Q: The target is a DUF4166 domain-containing protein from Vannielia litorea, possibly just one domain of it.

Target sequence: MTSPFAEALGADFTRLPPAVQALHAGPGRWAGQAEVTRGSHPLARLGLALGHFPPAGRGPVTVEIAPEGQGEAWVRRFGTHEMRSHIAPGPVERIGAITVALRLTADPEGISIAIDSTRAFGLPIPGWLAPRSISREGVDAQGRFTFDIGARLPGGALLIRYTGWLAPA

Starting nanobody, numbered sequentially along the chain: EVQLQESGGGLVQAGGSLRLSCAASGSTSWIIAMGWYRQAPGKQREVVAVIFLALILIYVDSVKGRFTISRDNAKNTVYLQMNSLKPEDTAVYYCNVFPLGRPFSDEWGKGTLVTVSS

A model of the two together, with the target as the first chain:
Amino acid sequence: MTSPFAEALGADFTRLPPAVQALHAGPGRWAGQAEVTRGSHPLARLGLALGHFPPAGRGPVTVEIAPEGQGEAWVRRFGTHEMRSHIAPGPVERIGAITVALRLTADPEGISIAIDSTRAFGLPIPGWLAPRSISREGVDAQGRFTFDIGARLPGGALLIRYTGWLAPA
Amino acid sequence: EVQLQESGGGLVQAGGSLRLSCAASGSTSWIIAMGWYRQAPGKQREVVAVIFLALILIYVDSVKGRFTISRDNAKNTVYLQMNSLKPEDTAVYYCNVFPLGRPFSDEWGKGTLVTVSS
């Protein structure tokens, strides 16, 4: 079964850096370092609670990817905090009460991740309230997979941002 | 893990009423939202109604004015009062609950079948 990201990107997937391809090749275990920044706006705090997003700080991160249904279960651990999500074909990611339809764009350095639509509790979130992605995956000078994943409210207030790198565990 | 059990479905004539209930058992600390969903044959599951923070009631347009969601905080039970039922309301109805600060379960129960005949 092809990963949801690889399926969505098609031929463009094979042009990505090797570390990015490896992370999205299917099931696997990854470990690295991450820094988490949280927004302070009240709506951001509510959204972060609905998705069980990690606390702010720096430290070790692990990512475990396993098959689940027609997609993948992703278990991200930031220290002792577990953030579980499911990525289905589309791709569509469900994180707690939040579901996001993703749009992926590949270039030679990595993947840009945009949000096409957001649902909370199954209810569509209108565009004037929906989060906007500021997310990229790529590779560093050492050849390691990197991530810079985040979102903002339409007014510009930060929801969350987590950055870092992963290597095979 | 929270266990969900839907009940109250059945066969009813158009224009009739049914009251669905859903009991949540297990570890049920701080539930921020509860909702009702339905899946008609050959269609995807869709939201019907959500009660958020025990105060905010949100309904899809097709059921506004006919359906009422409510919750009994003491029993951790959510209800859906369905009045003026139409054949297009025929579906399996499911509930879900959303605890704050805990992983949400993506496992749905068996649901409860509502059949509305013309």

A: All structures and binding effects here are predictions from modelled interfaces, not measurements.

Q: What does p.Asp106Arg, in the nanobody's CDR3, do in the first round?

A: The predicted effect is neutral. Asp106 forms a salt bridge with the target's Arg94 but lies near its like-charged Glu68. Arg106 instead packs against the target's Arg84, again a like charge. Each arrangement seems to mix benefit and cost, and the starting design remains the parent.

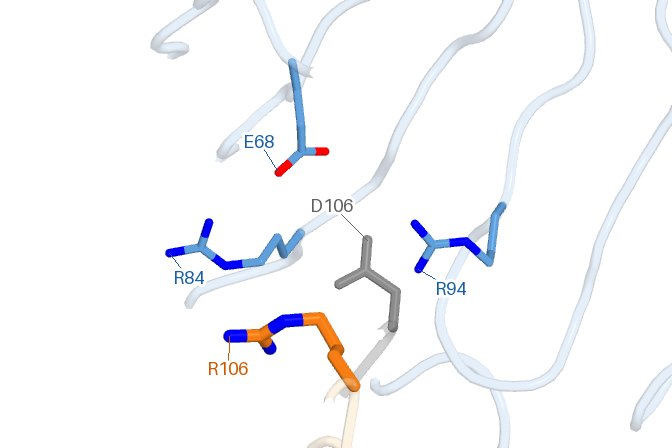
The p.Asp106Arg edit with target Glu68, Arg84 and Arg94, showing the old side chain in gray, the new in orange and the target's residues in blue. Here and below, any dashes link polar atoms that lie close in one sampled model; a bond that most other predictions lack is treated as absent in the text.

Q: What if p.Asp106Arg comes with p.Phe52Leu and p.Ile58Leu, both in CDR2?

A: The calculation strongly favors this combination, which becomes the parent. Leu52 keeps the phenylalanine's contact with target Phe121 and adds Leu46, on a helix. Leu58 retains target Leu123 and reaches Ile125 in the same loop, while Arg106 has no lasting partner.

The nanobody also shifts. Its Leu53 and Ile56 now meet target Leu46 and Leu129, while its framework Tyr37 loses both packing and a backbone hydrogen bond with target Phe121, and its Val47 leaves target Gly122. Broader hydrophobic contact plausibly explains the gain. Since Arg106 alone is neutral, the leucines are the likelier cause, but their shares cannot be separated.

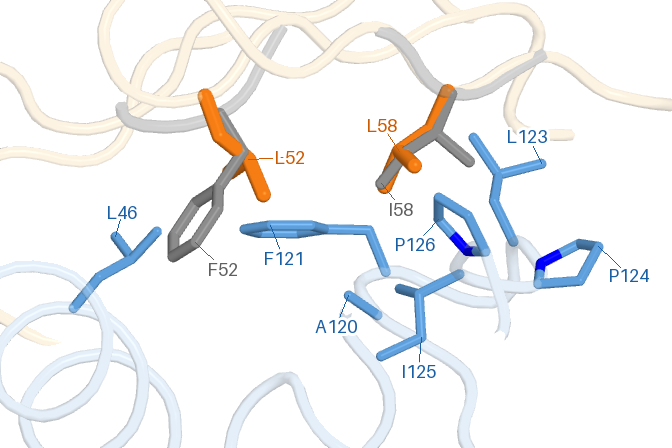
The p.Phe52Leu and p.Ile58Leu edits near target Leu46, Phe121, Leu123 and Ile125, with the old binder laid onto the new pose.

Q: How about p.Leu52Tyr and p.Leu58Thr, together with p.Leu100Phe in CDR3?

A: The predicted effect is strongly negative. No reliable binding arrangement emerges, so the new contacts are unknown. In the parent, Leu52 and Leu58 lie against hydrophobic target side chains, and Leu100 only grazes target Ala49. Putting hydroxyl groups into that oily patch may be costly, though no single edit can be blamed.

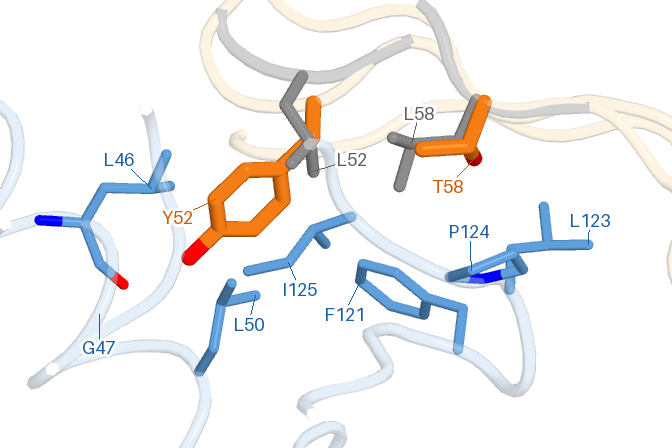
The p.Leu52Tyr and p.Leu58Thr edits near target Leu46, Phe121, Leu123 and Ile125, with the variant laid onto the parent's pose.

Q: And p.Ile32Leu, in CDR1?

A: The calculation is indifferent. Ile32 skims the target's helical Leu46, Ala49 and Leu50, whereas Leu32 settles against both leucines. The closer fit brings no clear predicted advantage, so the parent keeps isoleucine.

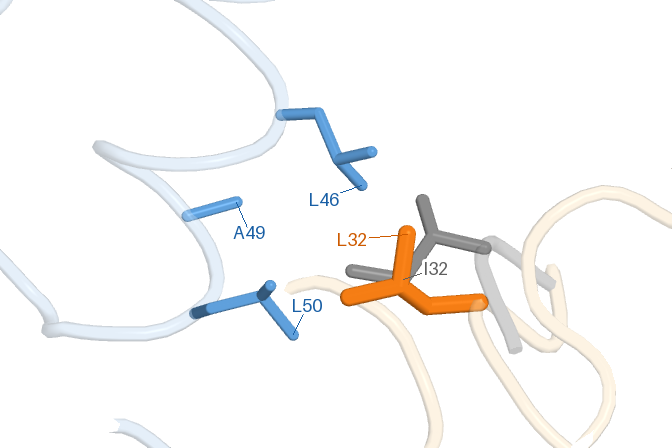
The p.Ile32Leu edit beside target Leu46, Ala49 and Leu50.

Q: What happens with p.Val50Thr, in CDR2?

A: The predicted effect is negligible, and the parent stays. Val50 touches target Phe121 and Leu123, while threonine keeps only Phe121. Its similar size and branching may be why its hydroxyl is tolerated.

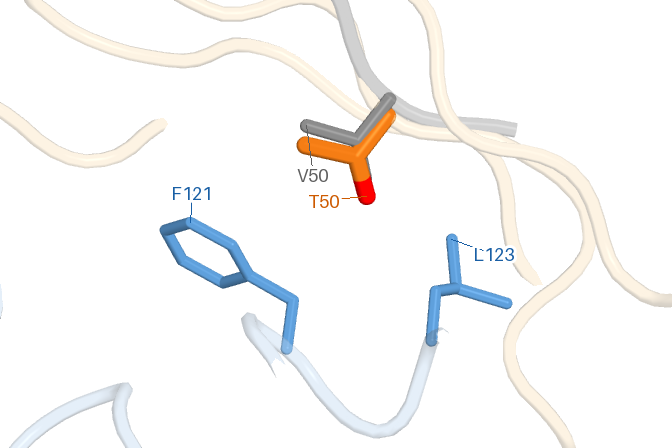
The p.Val50Thr edit beside target Phe121 and Leu123.

Q: What about p.Tyr59Trp, at the end of CDR2?

A: It is heavily disfavored by the calculation. Tyr59 only brushes target Leu123, yet with tryptophan the nanobody cannot be placed with any certainty. So slight a contact does not explain the loss.

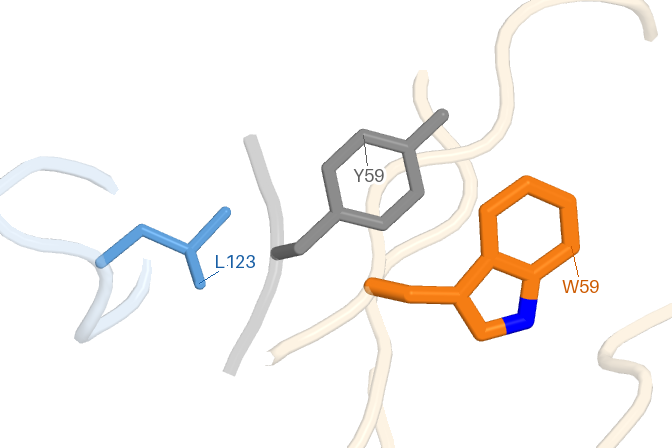
The p.Tyr59Trp edit near target Leu123.

Q: How does a round combining p.Val50Lys, p.Leu58Val and, in CDR3, p.Phe104Pro fare?

A: The predicted effect is sharply negative, with no dependable model of the complex. Lysine would bring a charge to where Val50 meets target Phe121 and Leu123. Valine may be too short to span target Leu123 and Ile125 as Leu58 does. Phe104 has no stable target contact in this parent, but proline could reshape its loop. Any of these might contribute.

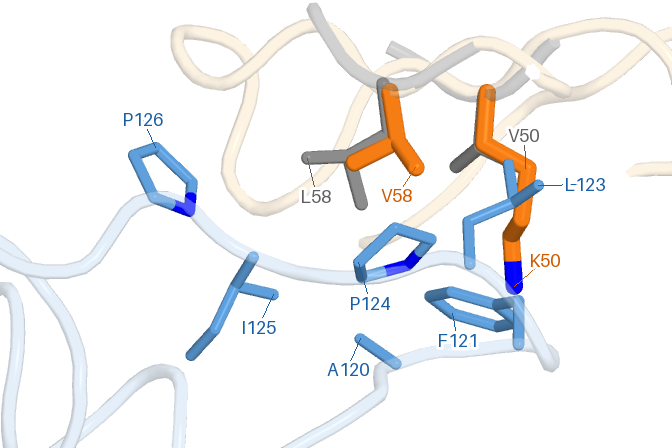
The p.Leu58Val and p.Val50Lys edits near target Phe121, Leu123 and Ile125, with the variant laid onto the parent's pose.

Q: And p.Leu58Trp on its own?

A: The calculation strongly disfavors it. Tryptophan keeps target Leu123 but loses Ile125, and the nanobody moves. Its Tyr37 regains the hydrogen bond to the backbone of target Phe121, but its Val50, Leu53 and Ile56 part from target Phe121, Leu46 and Leu129, respectively. The large ring seems to fit poorly where leucine sits.

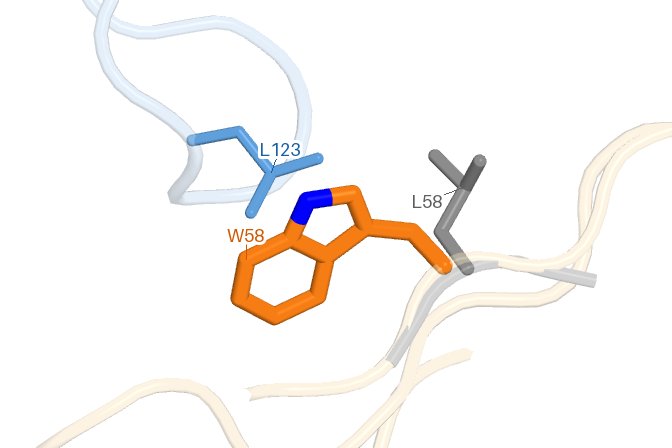
The p.Leu58Trp edit beside target Leu123, with the old binder laid onto the new pose.

Q: What comes of p.Leu52Phe with the CDR3 edits p.Phe98Tyr and p.Phe104Asp?

A: The predicted effect is negative. Phe52 holds on to target Phe121 but trades Leu46 for Leu50. Tyr98 packs against target Phe121 just as phenylalanine does, and position 104 has no persistent contact either way. Losing Leu46 may matter, but so may the added hydroxyl or charge.

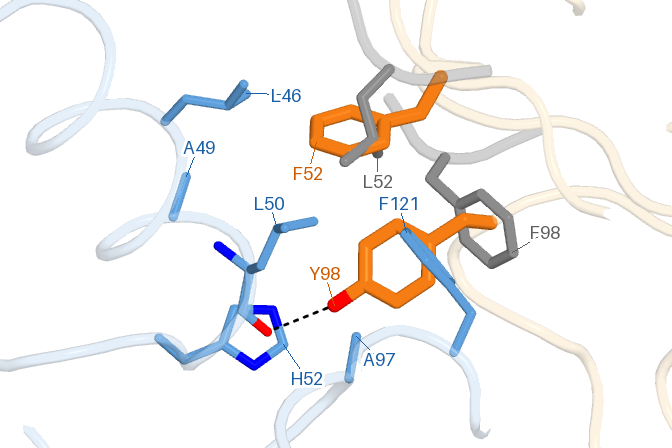
The p.Leu52Phe and p.Phe98Tyr edits near target Leu46, Leu50 and Phe121.

Q: What does p.Leu53Phe do in CDR2?

A: The calculation finds little difference, and the edit is not kept. Leu53 rests on target Leu46, and the larger ring reaches Leu50 too. As at nanobody position 32, extra contact with this helix brings no evident reward.

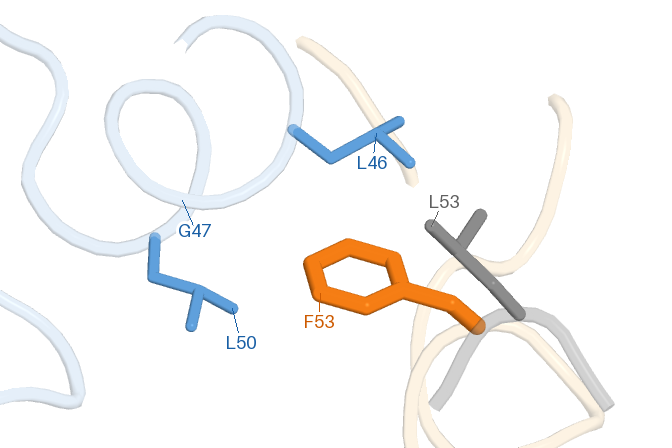
The p.Leu53Phe edit beside target Leu46 and Leu50.

Q: And p.Arg102Gly, in CDR3?

A: This edit is favored by the calculation and joins the parent. Arg102 has no consistent target partner, whereas Gly102 makes a backbone hydrogen bond to His52, in a target loop. The nanobody's Phe104 also comes to rest against target Leu50 and His52. Glycine allows backbone angles that other residues resist, which may let CDR3 settle closer.

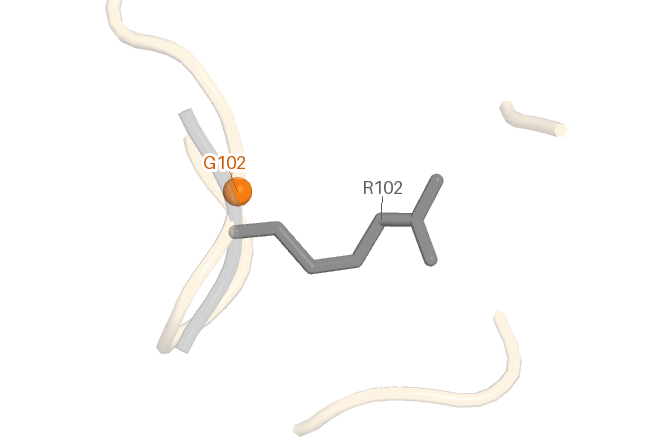
The p.Arg102Gly edit, with no target residue close enough to be drawn.

Q: How does p.Tyr59His fare?

A: Its predicted effect is strongly negative. Histidine loses the faint contact with target Leu123, and the pose changes. The nanobody's Tyr37, Val47 and Phe98 regain their starting contacts with the backbone of target Phe121, with Gly122 and with Ala97. Meanwhile its Leu52 and Leu53 leave target Leu46, and its Ile56 leaves Leu129. With both larger and smaller rings disfavored, Tyr59 may support CDR2 indirectly.

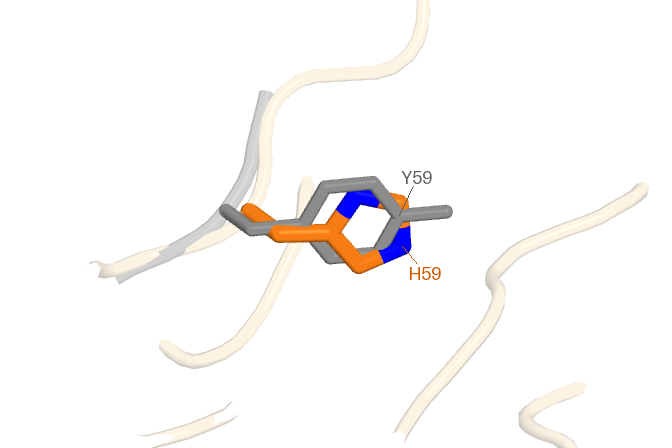
The p.Tyr59His edit, with the old binder laid onto the new pose and no target residue close enough to be drawn.

Q: What about p.Leu52Phe and p.Leu58Phe, plus p.Gly101Ala in CDR3?

A: Together they are heavily disfavored by the calculation. Phe52 keeps target Phe121 but loses Leu46, Phe58 keeps Leu123 but loses Ile125, and Ala101 lacks glycine's light touch on His52.

The nanobody shifts, restoring its Tyr37 hydrogen bond and Phe98's contact with target Ala97, and bringing its Arg106 near the like-charged target Arg84. Its Leu53 and Ile56 lose their packing, and Gly102 its hydrogen bond. The resemblance to p.Leu58Trp suggests trouble with rings at 58, though the other edits may share the blame.

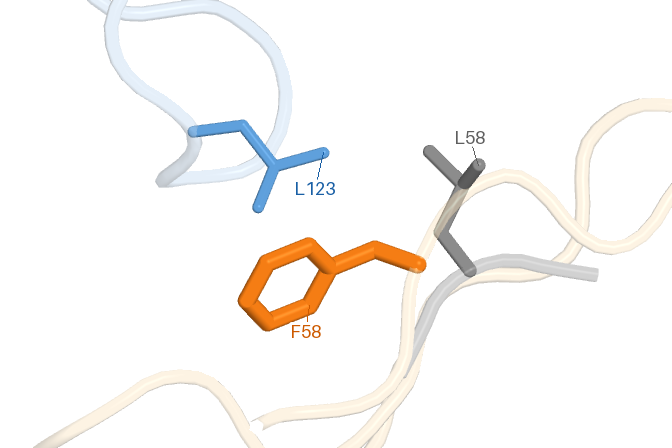
The p.Leu58Phe edit beside target Leu123, with the old binder laid onto the new pose.

Q: And a round with p.Leu52Lys, p.Gly101Ser and p.Gly102Asp?

A: The predicted effect is severely negative, and no trustworthy pose is found. Lysine would put a charge where Leu52 meets target Leu46 and Phe121, while replacing both glycines could stiffen CDR3 beside target His52. These possible causes cannot be told apart.

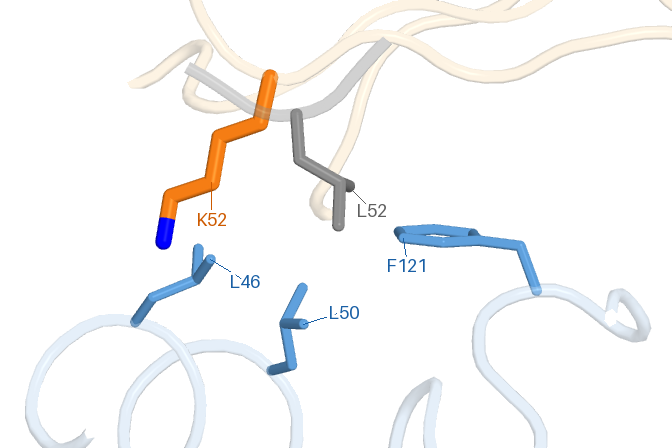
The p.Leu52Lys edit near target Leu46, Leu50 and Phe121, with the variant laid onto the parent's pose.

Q: What does p.Leu55Gly do in CDR2?

A: The predicted effect is positive, and the edit is carried forward. Neither residue makes sustained contact with the target. Elsewhere, the nanobody's Ile32 gains packing against target Ala49, while its Leu53 loses target Leu46. That exchange does not clearly explain the gain; glycine may ease the turn of the loop.

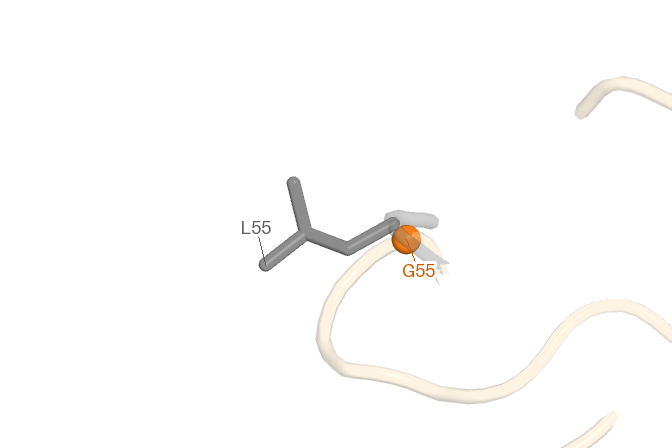
The p.Leu55Gly edit, with no target residue close enough to be drawn.

Q: Which design comes out best overall?

A: The one carrying p.Phe52Leu, p.Leu55Gly, p.Ile58Leu, p.Arg102Gly and p.Asp106Arg. The calculation strongly favors it over the start, and its interface is predicted with confidence.

Final sequence: EVQLQESGGGLVQAGGSLRLSCAASGSTSWIIAMGWYRQAPGKQREVVAVILLAGILLYVDSVKGRFTISRDNAKNTVYLQMNSLKPEDTAVYYCNVFPLGGPFSREWGKGTLVTVSS

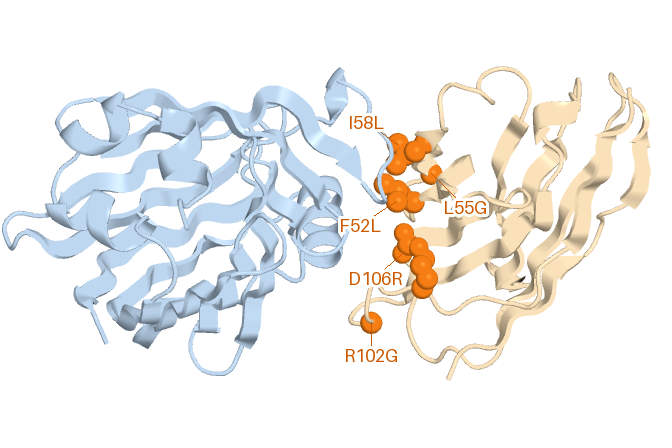
The whole final complex, with the target in pale blue, the binder in pale orange and side chains that differ from the start as orange spheres.

Q: What does this target want from a binder?

A: The predictions favor hydrophobic coverage of its Phe121 loop and nearby helices. The nanobody's Ala33, Val50, Leu52 and Phe98 gather around target Phe121, and its Val47, Val50 and Leu58 meet Leu123. The favored designs have leucine at 52 and 58, reaching target Leu46 and Ile125, with nanobody Ile56 against Leu129. Glycine is preferred at nanobody positions 55 and 102, the latter hydrogen-bonding to target His52, while the nanobody's Phe104 spreads across target Leu50, His52, Gly96, Ala97 and Phe121.

The calculation tolerates leucine at nanobody position 32, threonine at 50 and phenylalanine at 53. It argues against large rings at 58 and against replacing Tyr59 with tryptophan or histidine. Lysine at 50 or 52 also looks risky, though that evidence comes only from combined edits.